Side-chain replacements in a minibinder against a DUF1905 protein

The target is a DUF1905 domain-containing protein from Hyphomicrobiales.

Target sequence: MFRCEVQAEIWVYPGKGGWHFVTLPLEPGAWIKTAMVGMARPWGSLGVEAVIGQTRWRTSLFPDKKSGSLLLPIKTAVRVREGLRAGDTANLTIEIEL

Starting binder sequence: DEEKKEDEDEKLKIEMFFYFLTVKEKMEEYGFSEEDIEKVRKIFEGFHPLLLAAKGSFKEKKKAQDEFYEKILKIVEELKKLQ

The predicted pose of the binder on its target:
């Protein structure tokens, strides 16, 4: 199992649904794409475990052409439990089962 | 031109992913199993390439994508009533 710690700002995708994301920094994003080669689903999404504070959940990373990195969605239940809002800087641990 | 088509395809792809995330979050709130959620994920994954391959303008494809999302969400709401 590999573990990666990142810090990123939570943002809301402009559009319907009010989706909250972090964009992974380029270097961790590139590393994860390389480490998970061949594990992507048809959309190119990658299944990972994520940790913020005391909350652990399973989520999917989505390749983002604009940033050149990966988007990590932060579902409402996690944001409510950890008291997070758009504009906050989140400290995330991403865990990959290889 | 090819660059415009690629940009439009990328928009459809990310919005389809957002629609799936919306349905998944609602199913989790309703207490659906991970197995049921995975079935819905596969439905979205199967529909997406068909949408991209279909004939039509970007506007027409976006409308079809919205209608697909609304149908899936309606089915999920109805399945909740049977729980």

The structures and outcomes described here are computed predictions, plausible but not verified by measurement.

Step 1 is L21A, in the binder's first helix. Once it is introduced, the predicted interaction with the target weakens. Leucine rests against target W19, F21 and P73, whereas the alanine variant cannot be placed reliably on the target. A lone methyl group probably cannot fill the space between these rings. The starting sequence remains the working design.

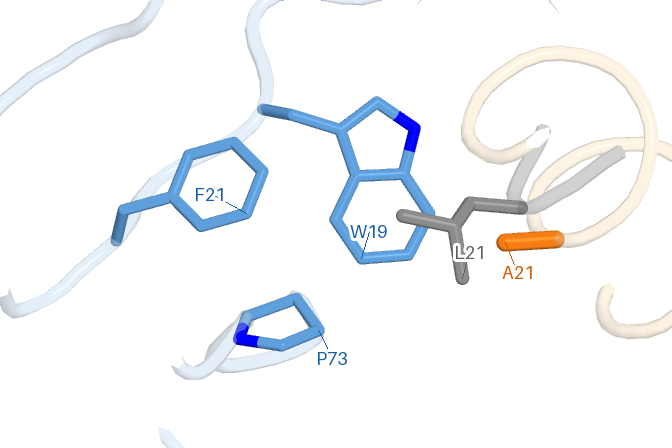
L21A beside target W19, F21 and P73, with the old side chain in gray, the new one in orange and target residues in blue. In every panel, a dashed line is a polar contact in that particular model; the description keeps to bonds found in a majority of the models.

Step 2 is E6L, near the beginning of the same helix. Should it be made, recognition of the target is expected to stay about the same. Glutamate forms a salt bridge with target K65, which leucine only grazes. That ion pair seems to contribute little, as is common where water competes for the charges. The working design keeps E6.

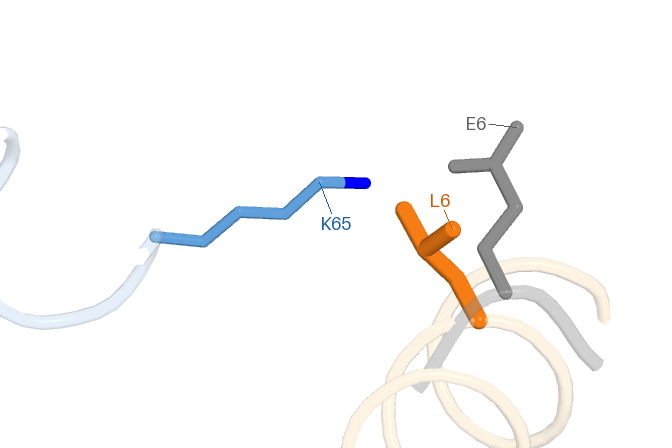
E6L shown with target K65.

Step 3 is T22Y, also in the first helix. Following this replacement, the binder is predicted to bind less tightly. Threonine just brushes target W19, and with tyrosine no dependable model of the complex emerges. There may be too little room here for a large ring, and T22 stays.

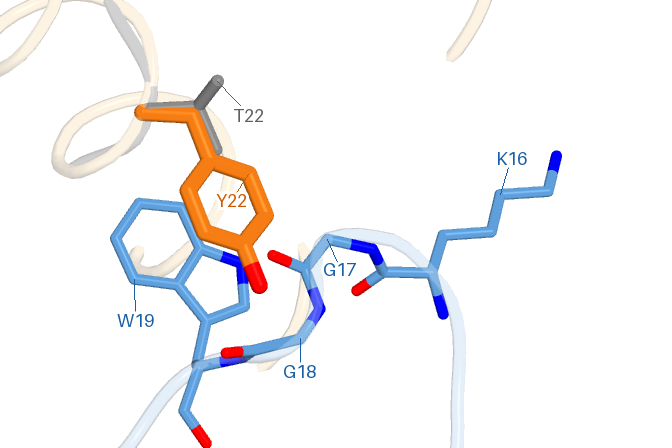
T22Y overlaid on the earlier design's pose, with target K16, G17, G18 and W19.

Step 4 is E10Y + F18V, both in the first helix. Once the pair is introduced, the modelled interaction strengthens greatly. Where E10 lay against target K65 alone, Y10 also reaches target F62 and hydrogen bonds to target D64. Tyrosine suits such a mixed surface, offering a ring for the nonpolar part and a hydroxyl for the polar part.

Binder V18 retains the contacts that phenylalanine had with target Y13, W19 and F21, and the neighboring binder F17 now meets target F21 too. The smaller valine may let the helix settle more closely, although this step cannot divide the credit between the replacements. Both enter the working design.

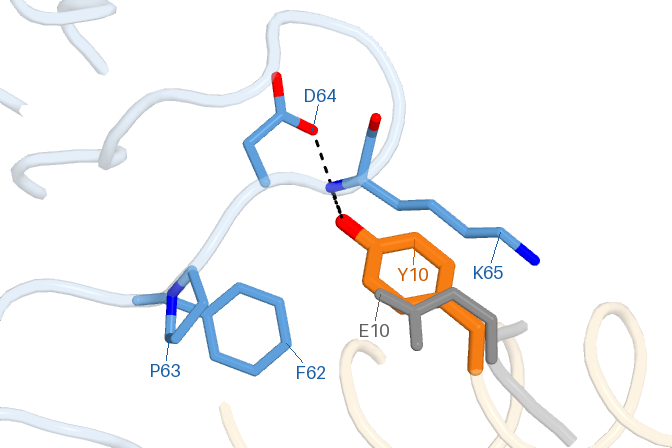
E10Y among target F62, P63, D64 and K65.

Step 5 is L21R + T22K. Should both be made, recognition of the target is predicted to deteriorate sharply. In the working design, L21 lies against target W19, F21 and P73, and T22 now hydrogen bonds to target W19. The variant has no trustworthy bound arrangement to compare. Burying two long, charged side chains against nonpolar rings is likely to be costly, but either could be responsible, and neither is kept.

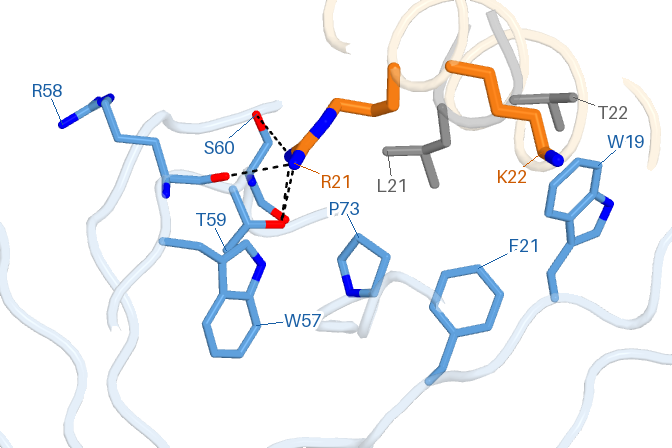
L21R + T22K with nearby target residues, including W19, F21, R58 and P73.

Step 6 is F44M, in the second helix. Following it, the binder is expected to bind about as tightly as the working design. Methionine leans on target W43 as phenylalanine did, which suggests that a flexible nonpolar chain can stand in for the ring. Elsewhere, binder Y10 trades its hydrogen bond with target D64 for one with the backbone of target P63, binder F17 reaches target S45, and binder E45 gains a hydrogen bond to target W43. These shifts bring no clear advantage, so F44 stays.

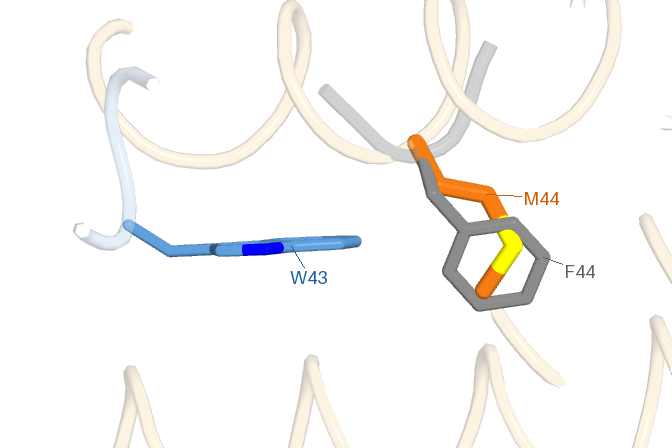
F44M next to target W43.

Step 7 is E15Q, in the first helix. Once it is in place, the computed interaction strengthens. Glutamine preserves glutamate's packing and hydrogen bond with target Y13, and it also lies against target K16 and hydrogen bonds to that residue's backbone. An amide can donate hydrogen bonds as well as accept them, and is cheaper to bury than a carboxylate, either of which may explain the gain. Q15 joins the working design.

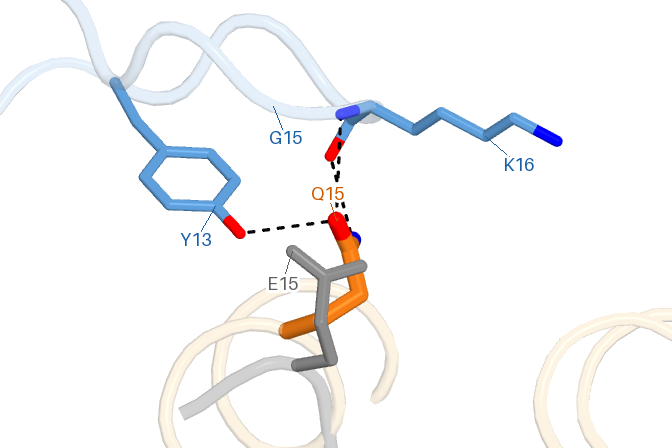
E15Q with target Y13, G15 and K16.

Step 8 is E6Q + V18I. Should these be made, recognition of the target is expected to deteriorate. Q6 gives up the salt bridge to target K65. I18 touches the same target residues as valine, Y13, W19 and F21, but binder Q15 loses both its packing and its hydrogen bond with target Y13. Since losing the salt bridge mattered little in step 2, the extra bulk of isoleucine is the likelier cause, though it is not tested alone. The working design is unchanged.

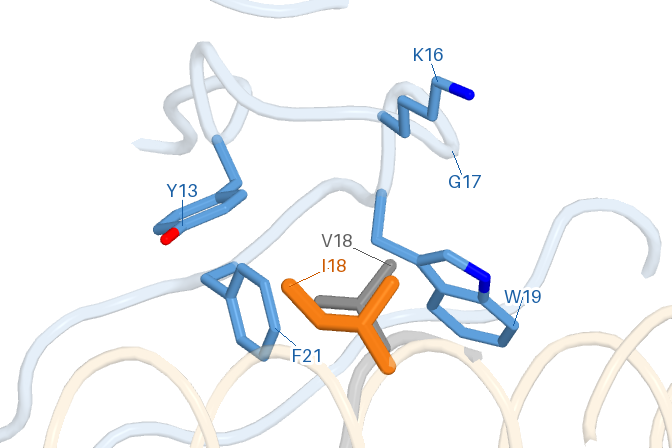
V18I with target Y13, K16, G17, W19 and F21.

Step 9 is Y10E, which restores the starting residue. Following this replacement, the binder is predicted to bind far less tightly. Tyrosine lies across target F62, D64 and K65 and hydrogen bonds to the aspartate, while the glutamate variant's position on the target is uncertain. Glutamate lacks the ring and may also be repelled by target D64. This single change shows that the working design depends on Y10, which is retained, but it leaves open how much F18V contributes.

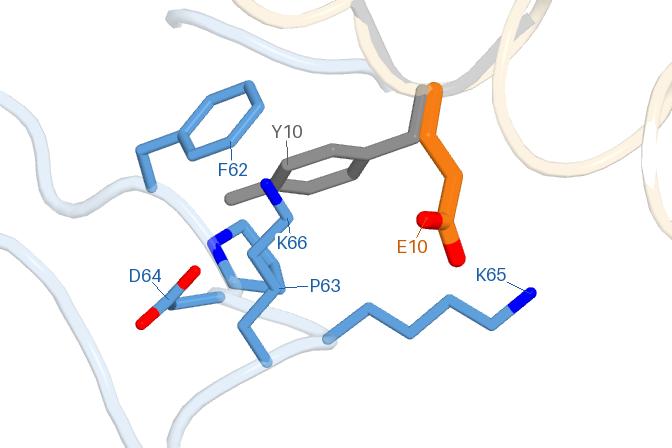
Y10E overlaid on the earlier design's pose, with target F62, P63, D64, K65 and K66.

Step 10 is E6I + E25L, toward opposite ends of the first helix. Once they are introduced, the predicted interaction weakens. I6 has no lasting contact with the target. E25 rests on target W19 and hydrogen bonds to both the backbone and side chain of target T76, whereas L25 only skims target W19 and K75. The salt bridge from binder E28 to target K75 also disappears. Position 6 has already tolerated a nonpolar residue, so the lost polar contacts around position 25 are the more probable explanation. Both replacements are dropped.

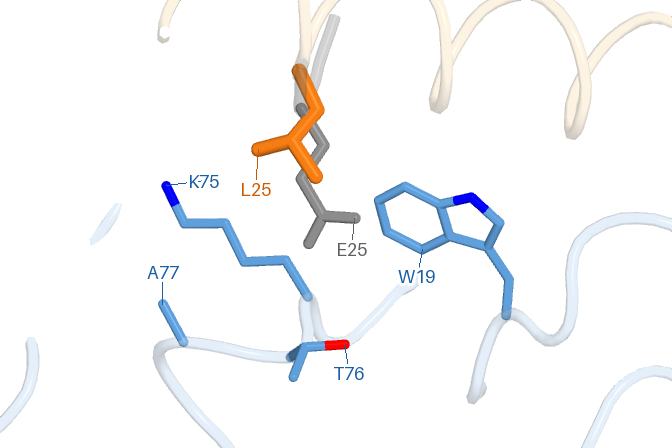
E25L near target W19, K75, T76 and A77.

Step 11 is L21A + R41Y, in the first and second helices respectively. Should both be made, modelled recognition of the target will deteriorate severely. A21 still reaches target W19 but loses target F21 and P73. Binder R41 has only glancing contact with the target, while the tyrosine replacing it settles against target R41 and W43, and binder E38 gains a salt bridge to target R41. Given step 1, the missing leucine probably outweighs these additions, though the effect of R41Y alone is unknown. Neither is carried forward.

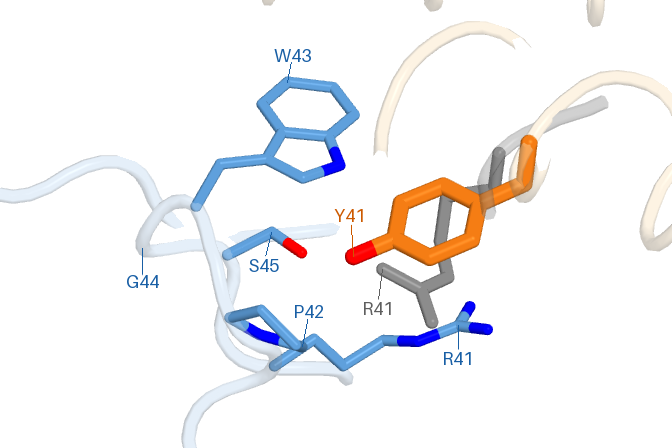
Binder R41Y with target R41, P42, W43, G44 and S45.

Step 12 is I14L, in the first helix. Following it, the binder is expected to bind more tightly. Leucine keeps isoleucine's contacts with target Y13 and F62 and adds target L71. The two side chains are the same size, but leucine branches farther from the backbone, which appears to fit this nonpolar patch better.

Other contacts adjust as well. The salt bridge with target K65 passes from binder E6 to binder D7, binder Y10 hydrogen bonds to the backbone of target P63 in place of target D64, and binder L21 loses touch with target F21. L14 enters the working design.

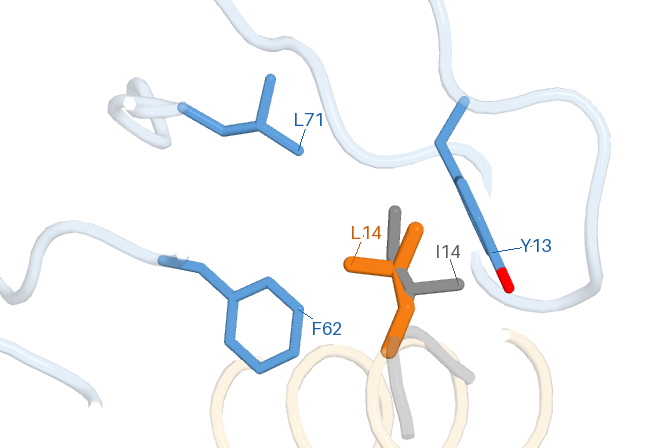
I14L among target Y13, F62 and L71.

Step 13 is D7N + L21F, both in the first helix. Once they are introduced, the computed interaction weakens greatly. Neutral N7 cannot keep the salt bridge with target K65 and hardly reaches it. The phenylalanine at binder position 21 retains target W19 and P73 and adds target S60, so a new contact is no guarantee of a better fit. The lost charge, an oversized ring or both could be responsible. The working design keeps D7 and L21.

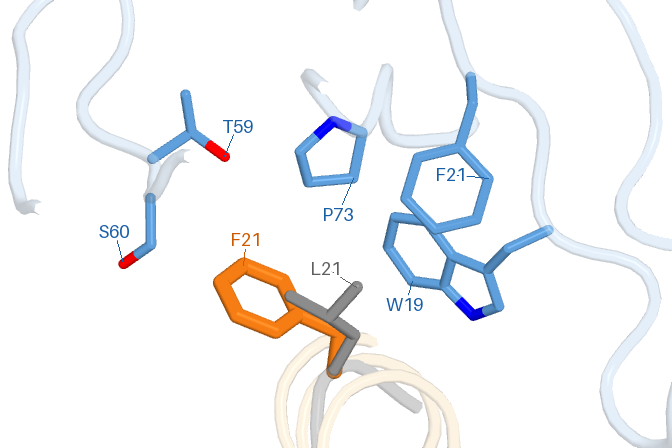
Binder L21F with target W19, F21, T59, S60 and P73.

Step 14 is T22K, this time alone. Should it be made, recognition of the target is predicted to deteriorate sharply. Threonine hydrogen bonds to target W19, and the lysine variant yields no reliable placement. Together with step 3, this suggests that the site disfavors large side chains, whether aromatic or charged. T22 is retained.

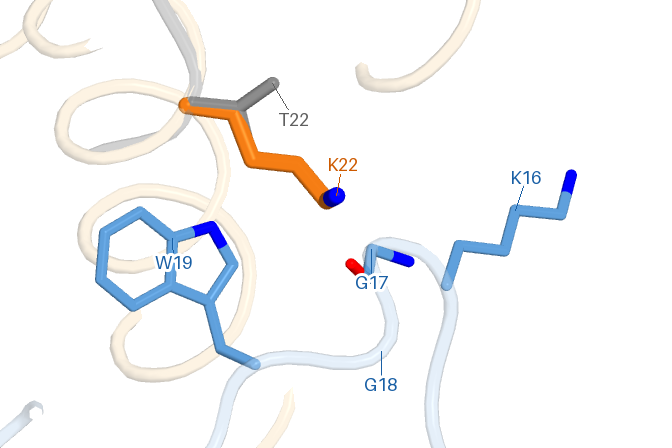
T22K overlaid on the earlier design's pose, with target K16, G17, G18 and W19.

Step 15 is H48V, in the second helix. Following this replacement, the binder is predicted to bind more tightly. Histidine and valine both make only marginal contact with target W43, so the local contacts do not explain the gain. Farther away, binder Y10 gains packing against target P63 and D64, and binder F17 against target S45, while binder K13 loses its packing with target W43 and F62. The effect may be indirect, through a small change in how the helices sit. V48 joins the working design.

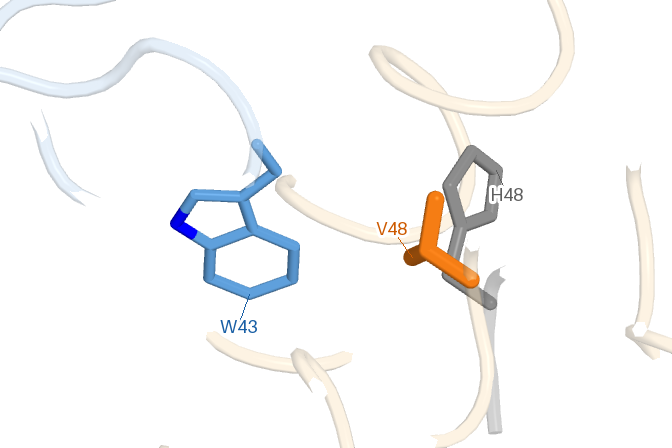
H48V shown with target W43.

Step 16 is D66E, in the third helix. Once it is introduced, the modelled interaction persists essentially unaltered. Both acids lie against target K16 and form a salt bridge with it, and the flexible lysine can presumably accommodate either length. D66 stays.

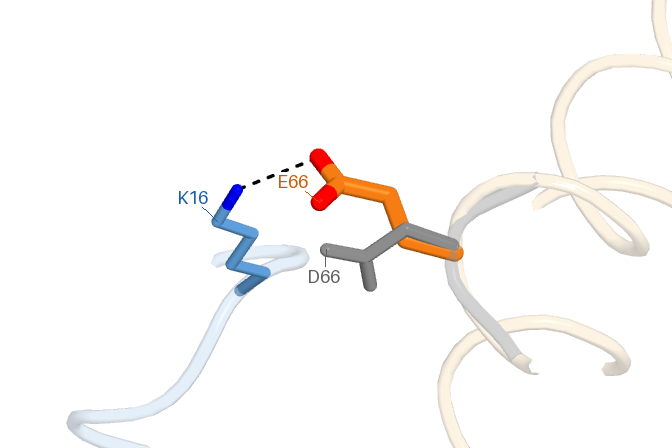
D66E next to target K16.

The best design overall carries E10Y + I14L + E15Q + F18V + H48V. It is predicted to bind far better than the starting design, and its interface is modelled with confidence.

Final binder sequence: DEEKKEDEDYKLKLQMFVYFLTVKEKMEEYGFSEEDIEKVRKIFEGFVPLLLAAKGSFKEKKKAQDEFYEKILKIVEELKKLQ

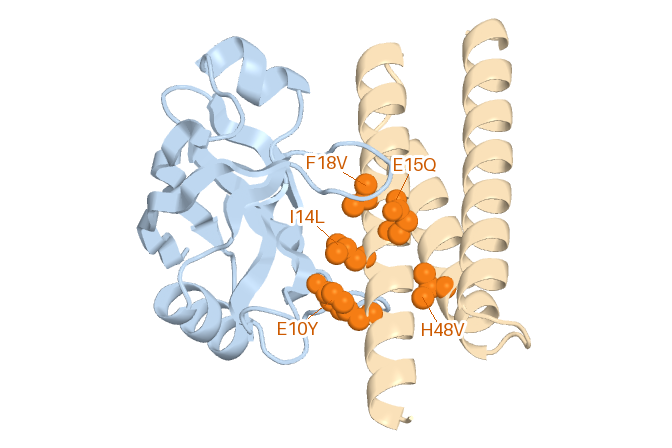
The whole final complex, with the target in pale blue, the binder in pale orange and the side chains that differ from the start as orange spheres.

For this target, the predictions favor a first helix with closely fitted nonpolar side chains. Binder L14 meets target Y13, F62 and L71, binder V18 and L21 cover target W19 and F21, and binder F17, never varied, spans target F21, W43 and F62. Shape appears to matter: leucine is preferred to isoleucine at position 14, valine features in the better designs at position 18, and every variant with alanine, arginine or phenylalanine at position 21 fares worse, although only alanine is tried alone.

Around that core, the predictions favor hydrogen-bonding side chains: tyrosine at position 10 along target F62 to K65, glutamine at 15 for target Y13 and K16, compact threonine at 22 for target W19, and probably glutamate at 25 for target T76. Binder M16, F20, F44 and E45 surround target W43, with methionine serving about as well at 44 and valine preferred to histidine at nearby 48. Acidic binder residues pair with target K16, R41, K65 and K75, though the acid at position 6 appears dispensable and either acid suits position 66. The changes the predictions most clearly disfavor are glutamate at position 10, alanine at position 21, and a large side chain such as tyrosine or lysine at position 22.